The target is an Arf-GAP domain-containing protein from a eukaryote.

Target sequence: MSSAMDFDNLIDQSIVFGKLRAISENKVCFDCSAKDPTWASVTYGGFLCIDCSCAHRNFGVHISFARSTNLDSWSPEQVRTMVFGGNNRAREFFKQDGWTDDVNMFEAKYPSRTANLYRQILADEVTKAMAE

Starting nanobody binder, numbered sequentially along the chain: QVQLQESGGGLVQAGGSLRLSCAASGTIFSITVMGWYRQAPGKERELVAGINYSGRIVYADSVKGRFTISRDNAKNTVYLQMNSLKPEDTAVYYCAVLELRLLSLSLLTTYWGQGTQVTVSS

Predicted complex (target, then binder):
Amino acid sequence: MSSAMDFDNLIDQSIVFGKLRAISENKVCFDCSAKDPTWASVTYGGFLCIDCSCAHRNFGVHISFARSTNLDSWSPEQVRTMVFGGNNRAREFFKQDGWTDDVNMFEAKYPSRTANLYRQILADEVTKAMAE
Amino acid sequence: QVQLQESGGGLVQAGGSLRLSCAASGTIFSITVMGWYRQAPGKERELVAGINYSGRIVYADSVKGRFTISRDNAKNTVYLQMNSLKPEDTAVYYCAVLELRLLSLSLLTTYWGQGTQVTVSS
């Protein structure tokens, strides 16, 4: 049981995030047009600029858990969420229910049923991947 | 796909030594963690040792001081030097690697070797 966690605990966060941030979809903040975001929502697996990450923090951790990819320590589960996520996956999922990048939708978007479903999907996938 | 080729297992007397090797080949993007698990009959698979790309290491308590893990990043190969072997070290030893793939769906996947038998006689 704990030995699978010990292996995952060897994941080098800085290497994984460096490679993830190099992917073109993650070079633009999920919520706006800011370039080269270094913050993220663990909840939705998306890369955010510092300003948008601050706005996410105002919701509270039960809606969105924002962290720095550079300054914060991440658990293996949280790293895997970012690997499975990515900005395009999140964007396409929200788009299917009519959510866009429009700042006017921001306050309604993250407490929505769409957001809650997406976080459940990611969490379930991470749990399955870690059990294997 | 990553393929793993293990070698170095066998039969040895208690107090002896063996050196396991495992080379990763195939289509490889980024191997972040390499390591060794073992499974004795009727027991669950347990981590023996792991090593990440930068050289950070963990060992199971039962092997500390007797086993040494190392890796050659250029060859995508991990080694386990097993000294002062005991009958309780008898198991099938499995190589494991964790690979980060950055495709249309990014993945962190564990690949397993077929296993190599280590038998320590008293």

All structures and binding outcomes here come from computational prediction of the interface, not from measurement.

## Design 1: Val58Pro

Val58Pro alters a residue in the binder's CDR2 loop that rests against target Leu10. The replacement is predicted to be harmless but no improvement, so the starting sequence remains the working design.

Proline keeps the Leu10 contact, suggesting that either compact nonpolar side chain serves here. Among other adjustments, binder Tyr37 gains a hydrogen bond to the target's Phe7 backbone, while binder Val33 loses target Ile11.

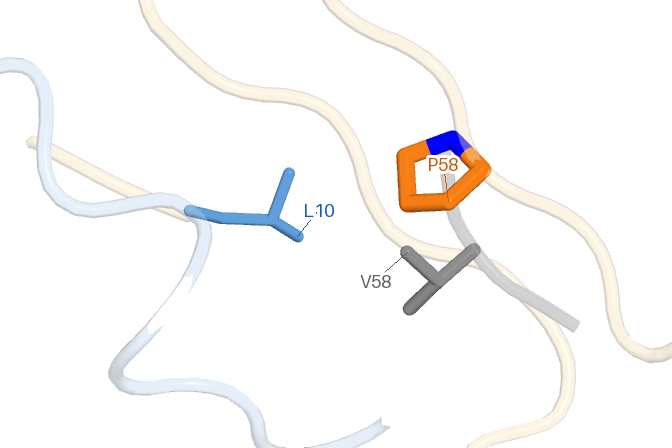
Val58Pro is shown with target Leu10, with the old side chain gray, the new one orange and the target blue. Only one of the repeated predictions is pictured each time, with dashes for its possible hydrogen bonds; a bond that most other predictions lack is treated as absent in the text.

## Design 2: Leu98Asp and Leu108Ala

Both replacements lie in CDR3. Leu98 contacts target Ile11, while Leu108 lies against target Arg80 and Val83 and hydrogen-bonds to Arg80 through its backbone. The pair is predicted to be severely damaging and is dropped.

No reliable binding arrangement emerges. Aspartate brings charge to a nonpolar contact and alanine removes packing surface, so either could be responsible.

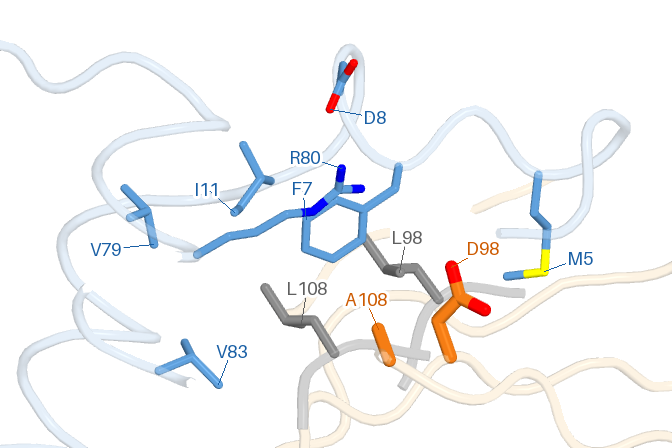
Leu98Asp and Leu108Ala are shown with target Met5, Phe7, Asp8, Ile11, Val79, Arg80 and Val83.

## Design 3: Met34Val

Met34Val shortens a CDR1 residue that only grazes target Phe7. It is predicted to destabilize the complex greatly, and the working design is unchanged.

The binder can no longer be placed with confidence, which so marginal a contact does not explain. This position usually faces a nanobody's core, so the effect may be indirect, through support of the surrounding loop.

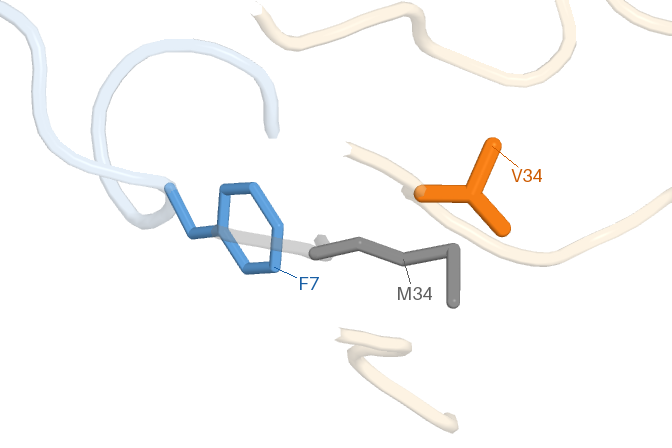
Met34Val is shown with target Phe7.

## Design 4: Leu98Lys

Leu98Lys puts a positive charge in place of the CDR3 leucine that meets target Ile11. It is predicted to be very harmful and is not kept.

The binding arrangement is again uncertain. Both charges have now fared poorly here, though only lysine is tested alone. The likely reason is that covering Ile11 requires a charged group to shed water.

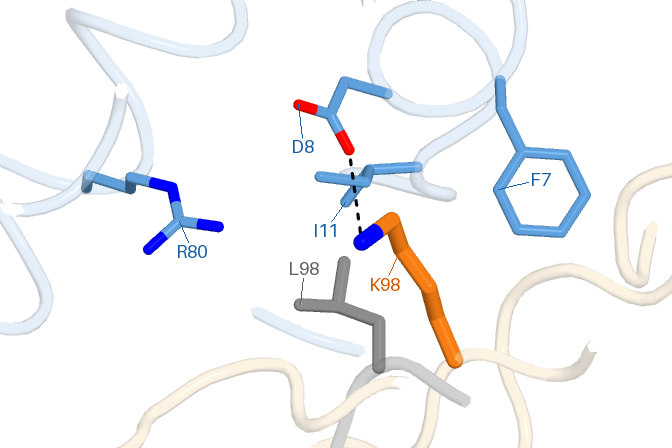
Leu98Lys is shown with target Phe7, Asp8, Ile11 and Arg80.

## Design 5: Ser54Gly

Ser54Gly removes a CDR2 side chain that lightly brushes target Asp12. The replacement is predicted to be tolerated without benefit, so serine stays.

Glycine makes no consistent contact with the target. In this setting, the serine apparently has little interaction to lose.

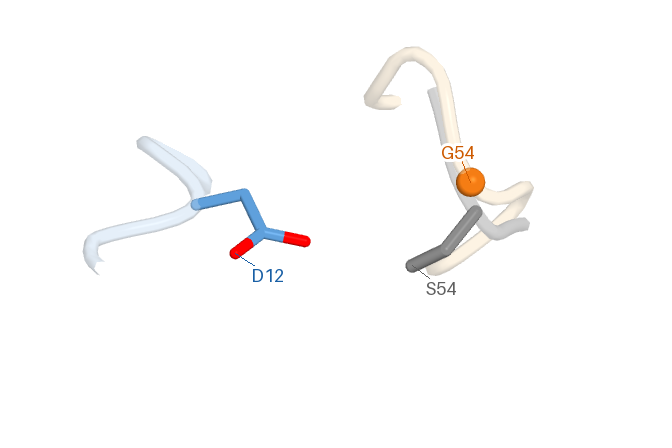
Ser54Gly is shown with target Asp12.

## Design 6: Ser30Val and Thr32Val

Two polar CDR1 residues become valines. Ser30 lies against target Lys19, and Thr32 has no lasting partner on the target. Together the replacements are predicted to stabilize the complex, and both enter the working design.

Val30 retains the Lys19 contact, and Val32 just reaches target Ile15 and Val16. Nonpolar side chains plausibly suit this helix face, including the hydrocarbon stem of Lys19, but neither replacement can be credited alone.

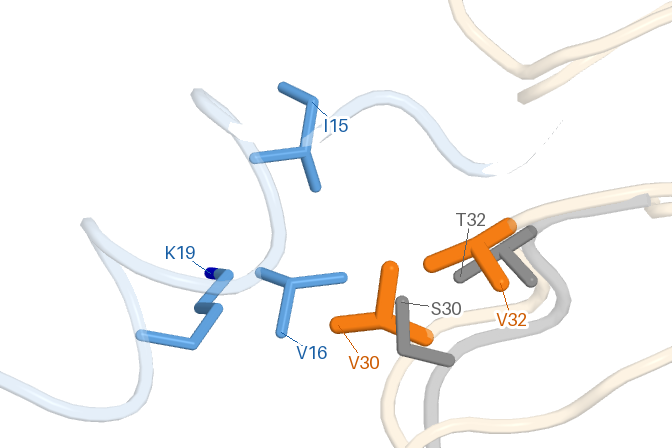
Ser30Val and Thr32Val are shown with target Ile15, Val16 and Lys19.

## Design 7: Ser106Asp

Ser106Asp adds a negative charge where CDR3 touches target Val83. It is predicted to be harmful and is set aside.

Aspartate holds no regular target contact. Binder Leu107 meets Val83 instead, and target Lys19 loses binder Leu102 while gaining binder Phe29. The carboxylate probably prefers water to the valine surface, rearranging the loop.

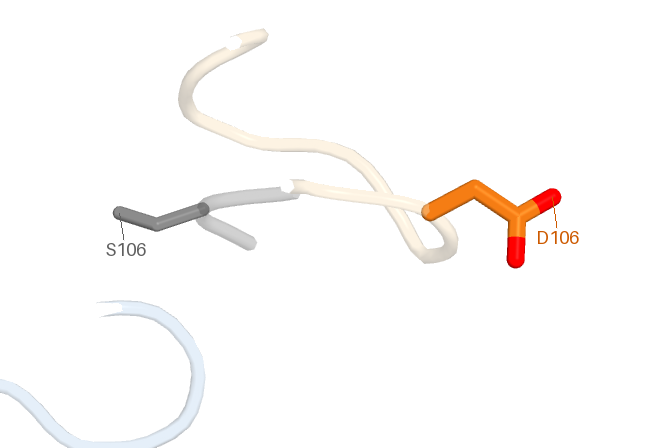
Ser106Asp is shown with the old binder overlaid on the new pose and no target residue near enough to draw.

## Design 8: Ser54Gly and Ser106Asp

In the present working design, CDR2 Ser54 hydrogen-bonds to target Asp12, and CDR3 Ser106 contacts target Val83. Replacing both is predicted to be highly damaging, so both serines remain.

Gly54 loses the hydrogen bond, and Asp106 only skims target Phe84. The penalty exceeds that of Ser106Asp alone, suggesting that Ser54, dispensable earlier, matters once it engages Asp12.

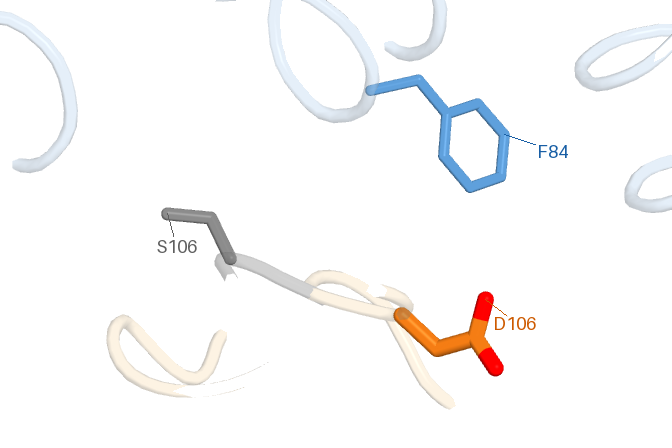
Ser106Asp is shown with target Phe84, with the old binder overlaid on the new pose.

## Design 9: Leu108Ser

Leu108Ser exchanges the CDR3 leucine that covers target Arg80 and Val83, and whose backbone hydrogen-bonds to Arg80. It is predicted to destabilize the complex and is not adopted.

The binder shifts, and Ser108 hydrogen-bonds to target Glu132. Binder Phe29 gains target Lys19 and Leu20, while binder Leu100 and Leu102 leave Lys19. The new interactions apparently cannot repay the lost leucine packing.

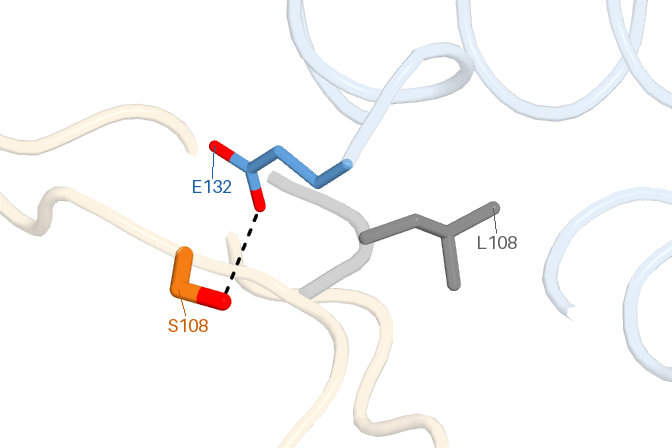
Leu108Ser is shown with target Glu132, with the old binder overlaid on the new pose.

## Design 10: Gly50Arg

Gly50Arg introduces a long, charged side chain where CDR2 makes faint contact with target Leu10. The replacement is predicted to be severely harmful, and glycine stays.

No dependable placement of the binder results. Glycine probably leaves room for the target segment around Leu10, which arginine would crowd.

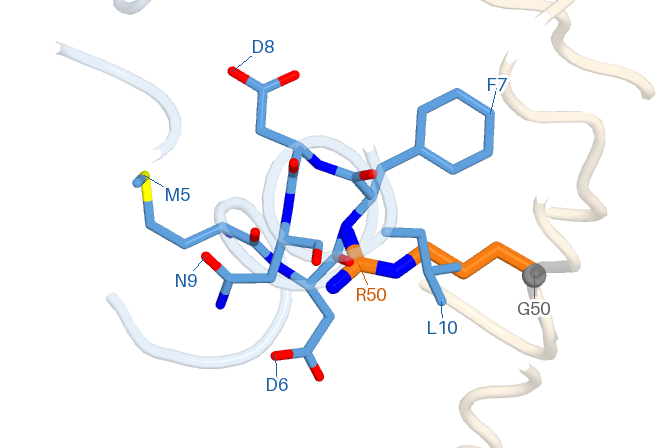
Gly50Arg is shown with target Met5, Asp6, Phe7, Asp8, Asn9 and Leu10, with the variant overlaid on the earlier pose.

## Design 11: Val33Met and Ser106Gly

Val33 in CDR1 sits among target Phe7, Leu10 and Ile11, while Ser106 in CDR3 meets target Val83. The combined replacements are predicted to destabilize the complex strongly and are discarded.

Met33 keeps the same partners, Gly106 only brushes target Val83 and Phe84, and binder Arg56 loses its hydrogen bond to the target's Asn9 backbone. Methionine may crowd a snug site, or glycine may loosen CDR3; this design cannot separate the two.

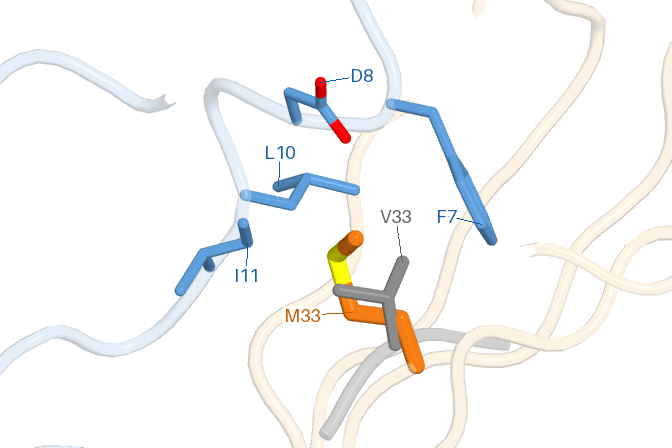
Val33Met is shown with target Phe7, Asp8, Leu10 and Ile11.

## Design 12: Met34Val

Met34Val recurs, now in a CDR1 carrying Val30 and Val32, where Met34 still only grazes target Phe7. It is predicted to be advantageous and joins the working design.

Val34 touches Phe7 just as lightly, but other contacts change. Binder Val32 settles against target Ile11 and Val16, binder Val33 releases Ile11, and framework Tyr37 hydrogen-bonds to the target's Phe7 backbone. The same replacement is predicted to be very harmful in design 3, so its effect depends on the earlier valines. It may reposition CDR1 in a way that pays only when the loop offers a nonpolar surface.

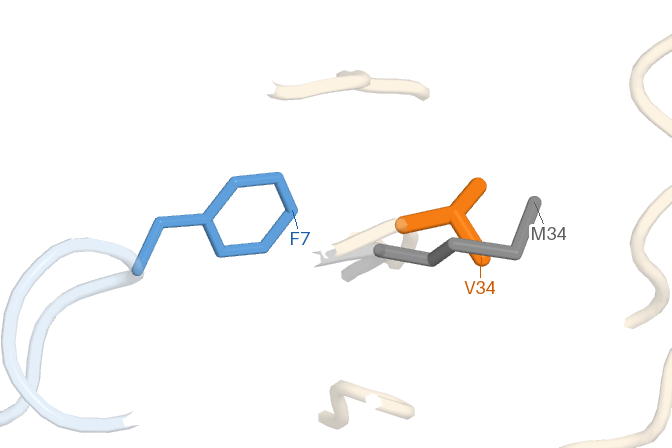
Met34Val is shown with target Phe7.

## Design 13: Ile31His and Val32Thr

In CDR1, Ile31 has no persistent target contact, whereas Val32 rests on target Ile11 and Val16. The two replacements are predicted to be very damaging, and neither is retained.

The modelled arrangement becomes unreliable. Threonine returns a hydroxyl to what is now a nonpolar contact, a plausible cause, although histidine may also disturb the loop.

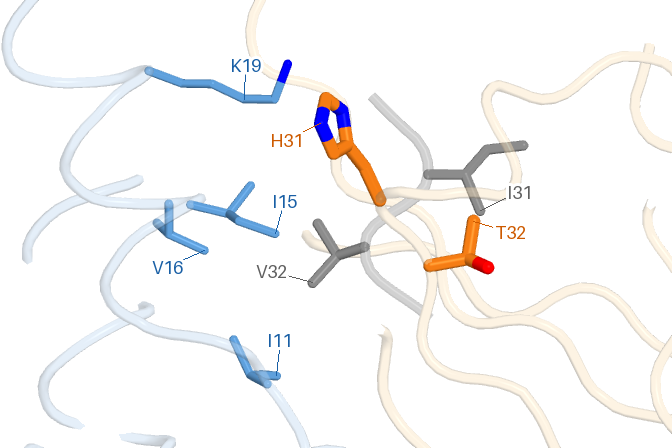
Val32Thr and Ile31His are shown with target Ile11, Ile15, Val16 and Lys19.

## Design 14: Val30Arg

Val30Arg changes the CDR1 valine lying against target Lys19. It is predicted to be highly harmful, so valine remains.

The binder has no well-defined position on the target. Serine and valine both fit beside Lys19, so arginine's bulk or its like charge probably accounts for the loss.

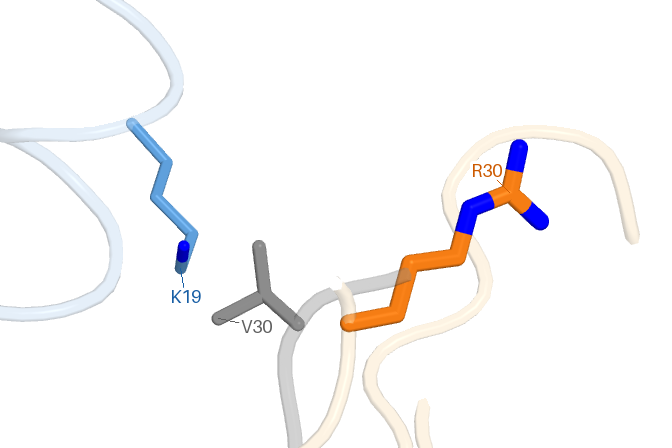
Val30Arg is shown with target Lys19.

## Design 15: Val32Ile and Leu108Ile

CDR1 Val32 contacts target Ile11 and Val16, and CDR3 Leu108 contacts target Arg80 and Val83. Changing both to isoleucine is predicted to destabilize the complex, and the working design stands.

The binder shifts: Ile32 moves to target Ile15, and Ile108 finds no stable partner. CDR2 gains contacts with target Asn9, Asp12 and Ile15, but binder Val30 leaves target Lys19, and target Phe7 loses its packing with binder Val33 and its hydrogen bond with Tyr37. Both replacements stay nonpolar, so shape probably matters at one or both sites.

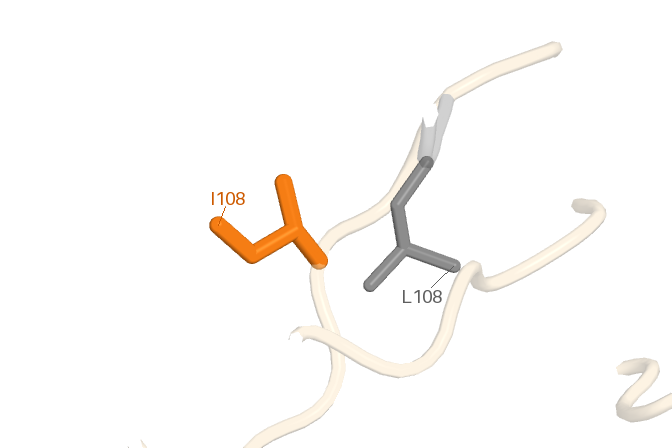
Leu108Ile is shown with the old binder overlaid on the new pose and no target residue near enough to draw.

## What the predictions favor

The best overall is design 12, carrying Ser30Val, Thr32Val and Met34Val. Its predicted binding is far better than that of the starting sequence, with moderate confidence in the modelled interface.

Final sequence: QVQLQESGGGLVQAGGSLRLSCAASGTIFVIVVVGWYRQAPGKERELVAGINYSGRIVYADSVKGRFTISRDNAKNTVYLQMNSLKPEDTAVYYCAVLELRLLSLSLLTTYWGQGTQVTVSS

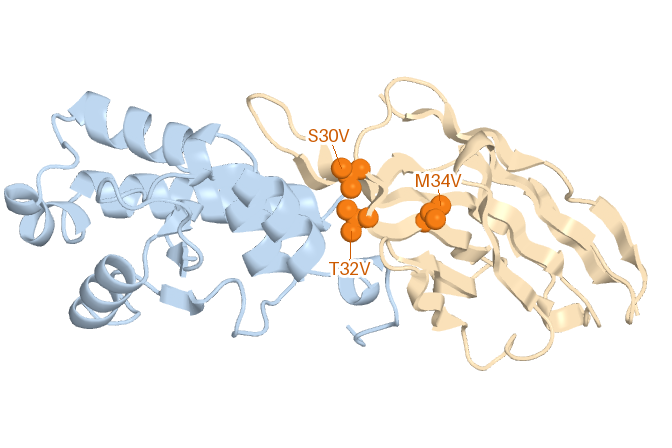
The final complex is shown with the target pale blue, the binder pale orange and the side chains that differ from the start as orange spheres.

The predictions favor a mostly nonpolar binder surface. Binder Val33, Tyr37, Leu47, Val58, Ala96 and Leu98 cover the target patch around Phe7, Leu10 and Ile11. Binder Val30, Val32, Tyr53, Leu100 and Leu102 follow the target helix bearing Ile15, Val16 and Lys19, while binder Ser106, Leu107 and Leu108 meet the one bearing Arg80, Val83 and Phe84. Hydrogen bonds from binder Tyr37, Asn52 and Ser54 supplement this packing.

The preferred binder has valines at positions 30 and 32, with valine at 34 only alongside them. It keeps leucines at 98 and 108, glycine at 50 and serines at 54 and 106, and accepts valine or proline at 58. The predictions argue against the charged residues tried at 30, 50, 98 and 106, against shrinking Leu108, and against assuming that similar nonpolar side chains are interchangeable.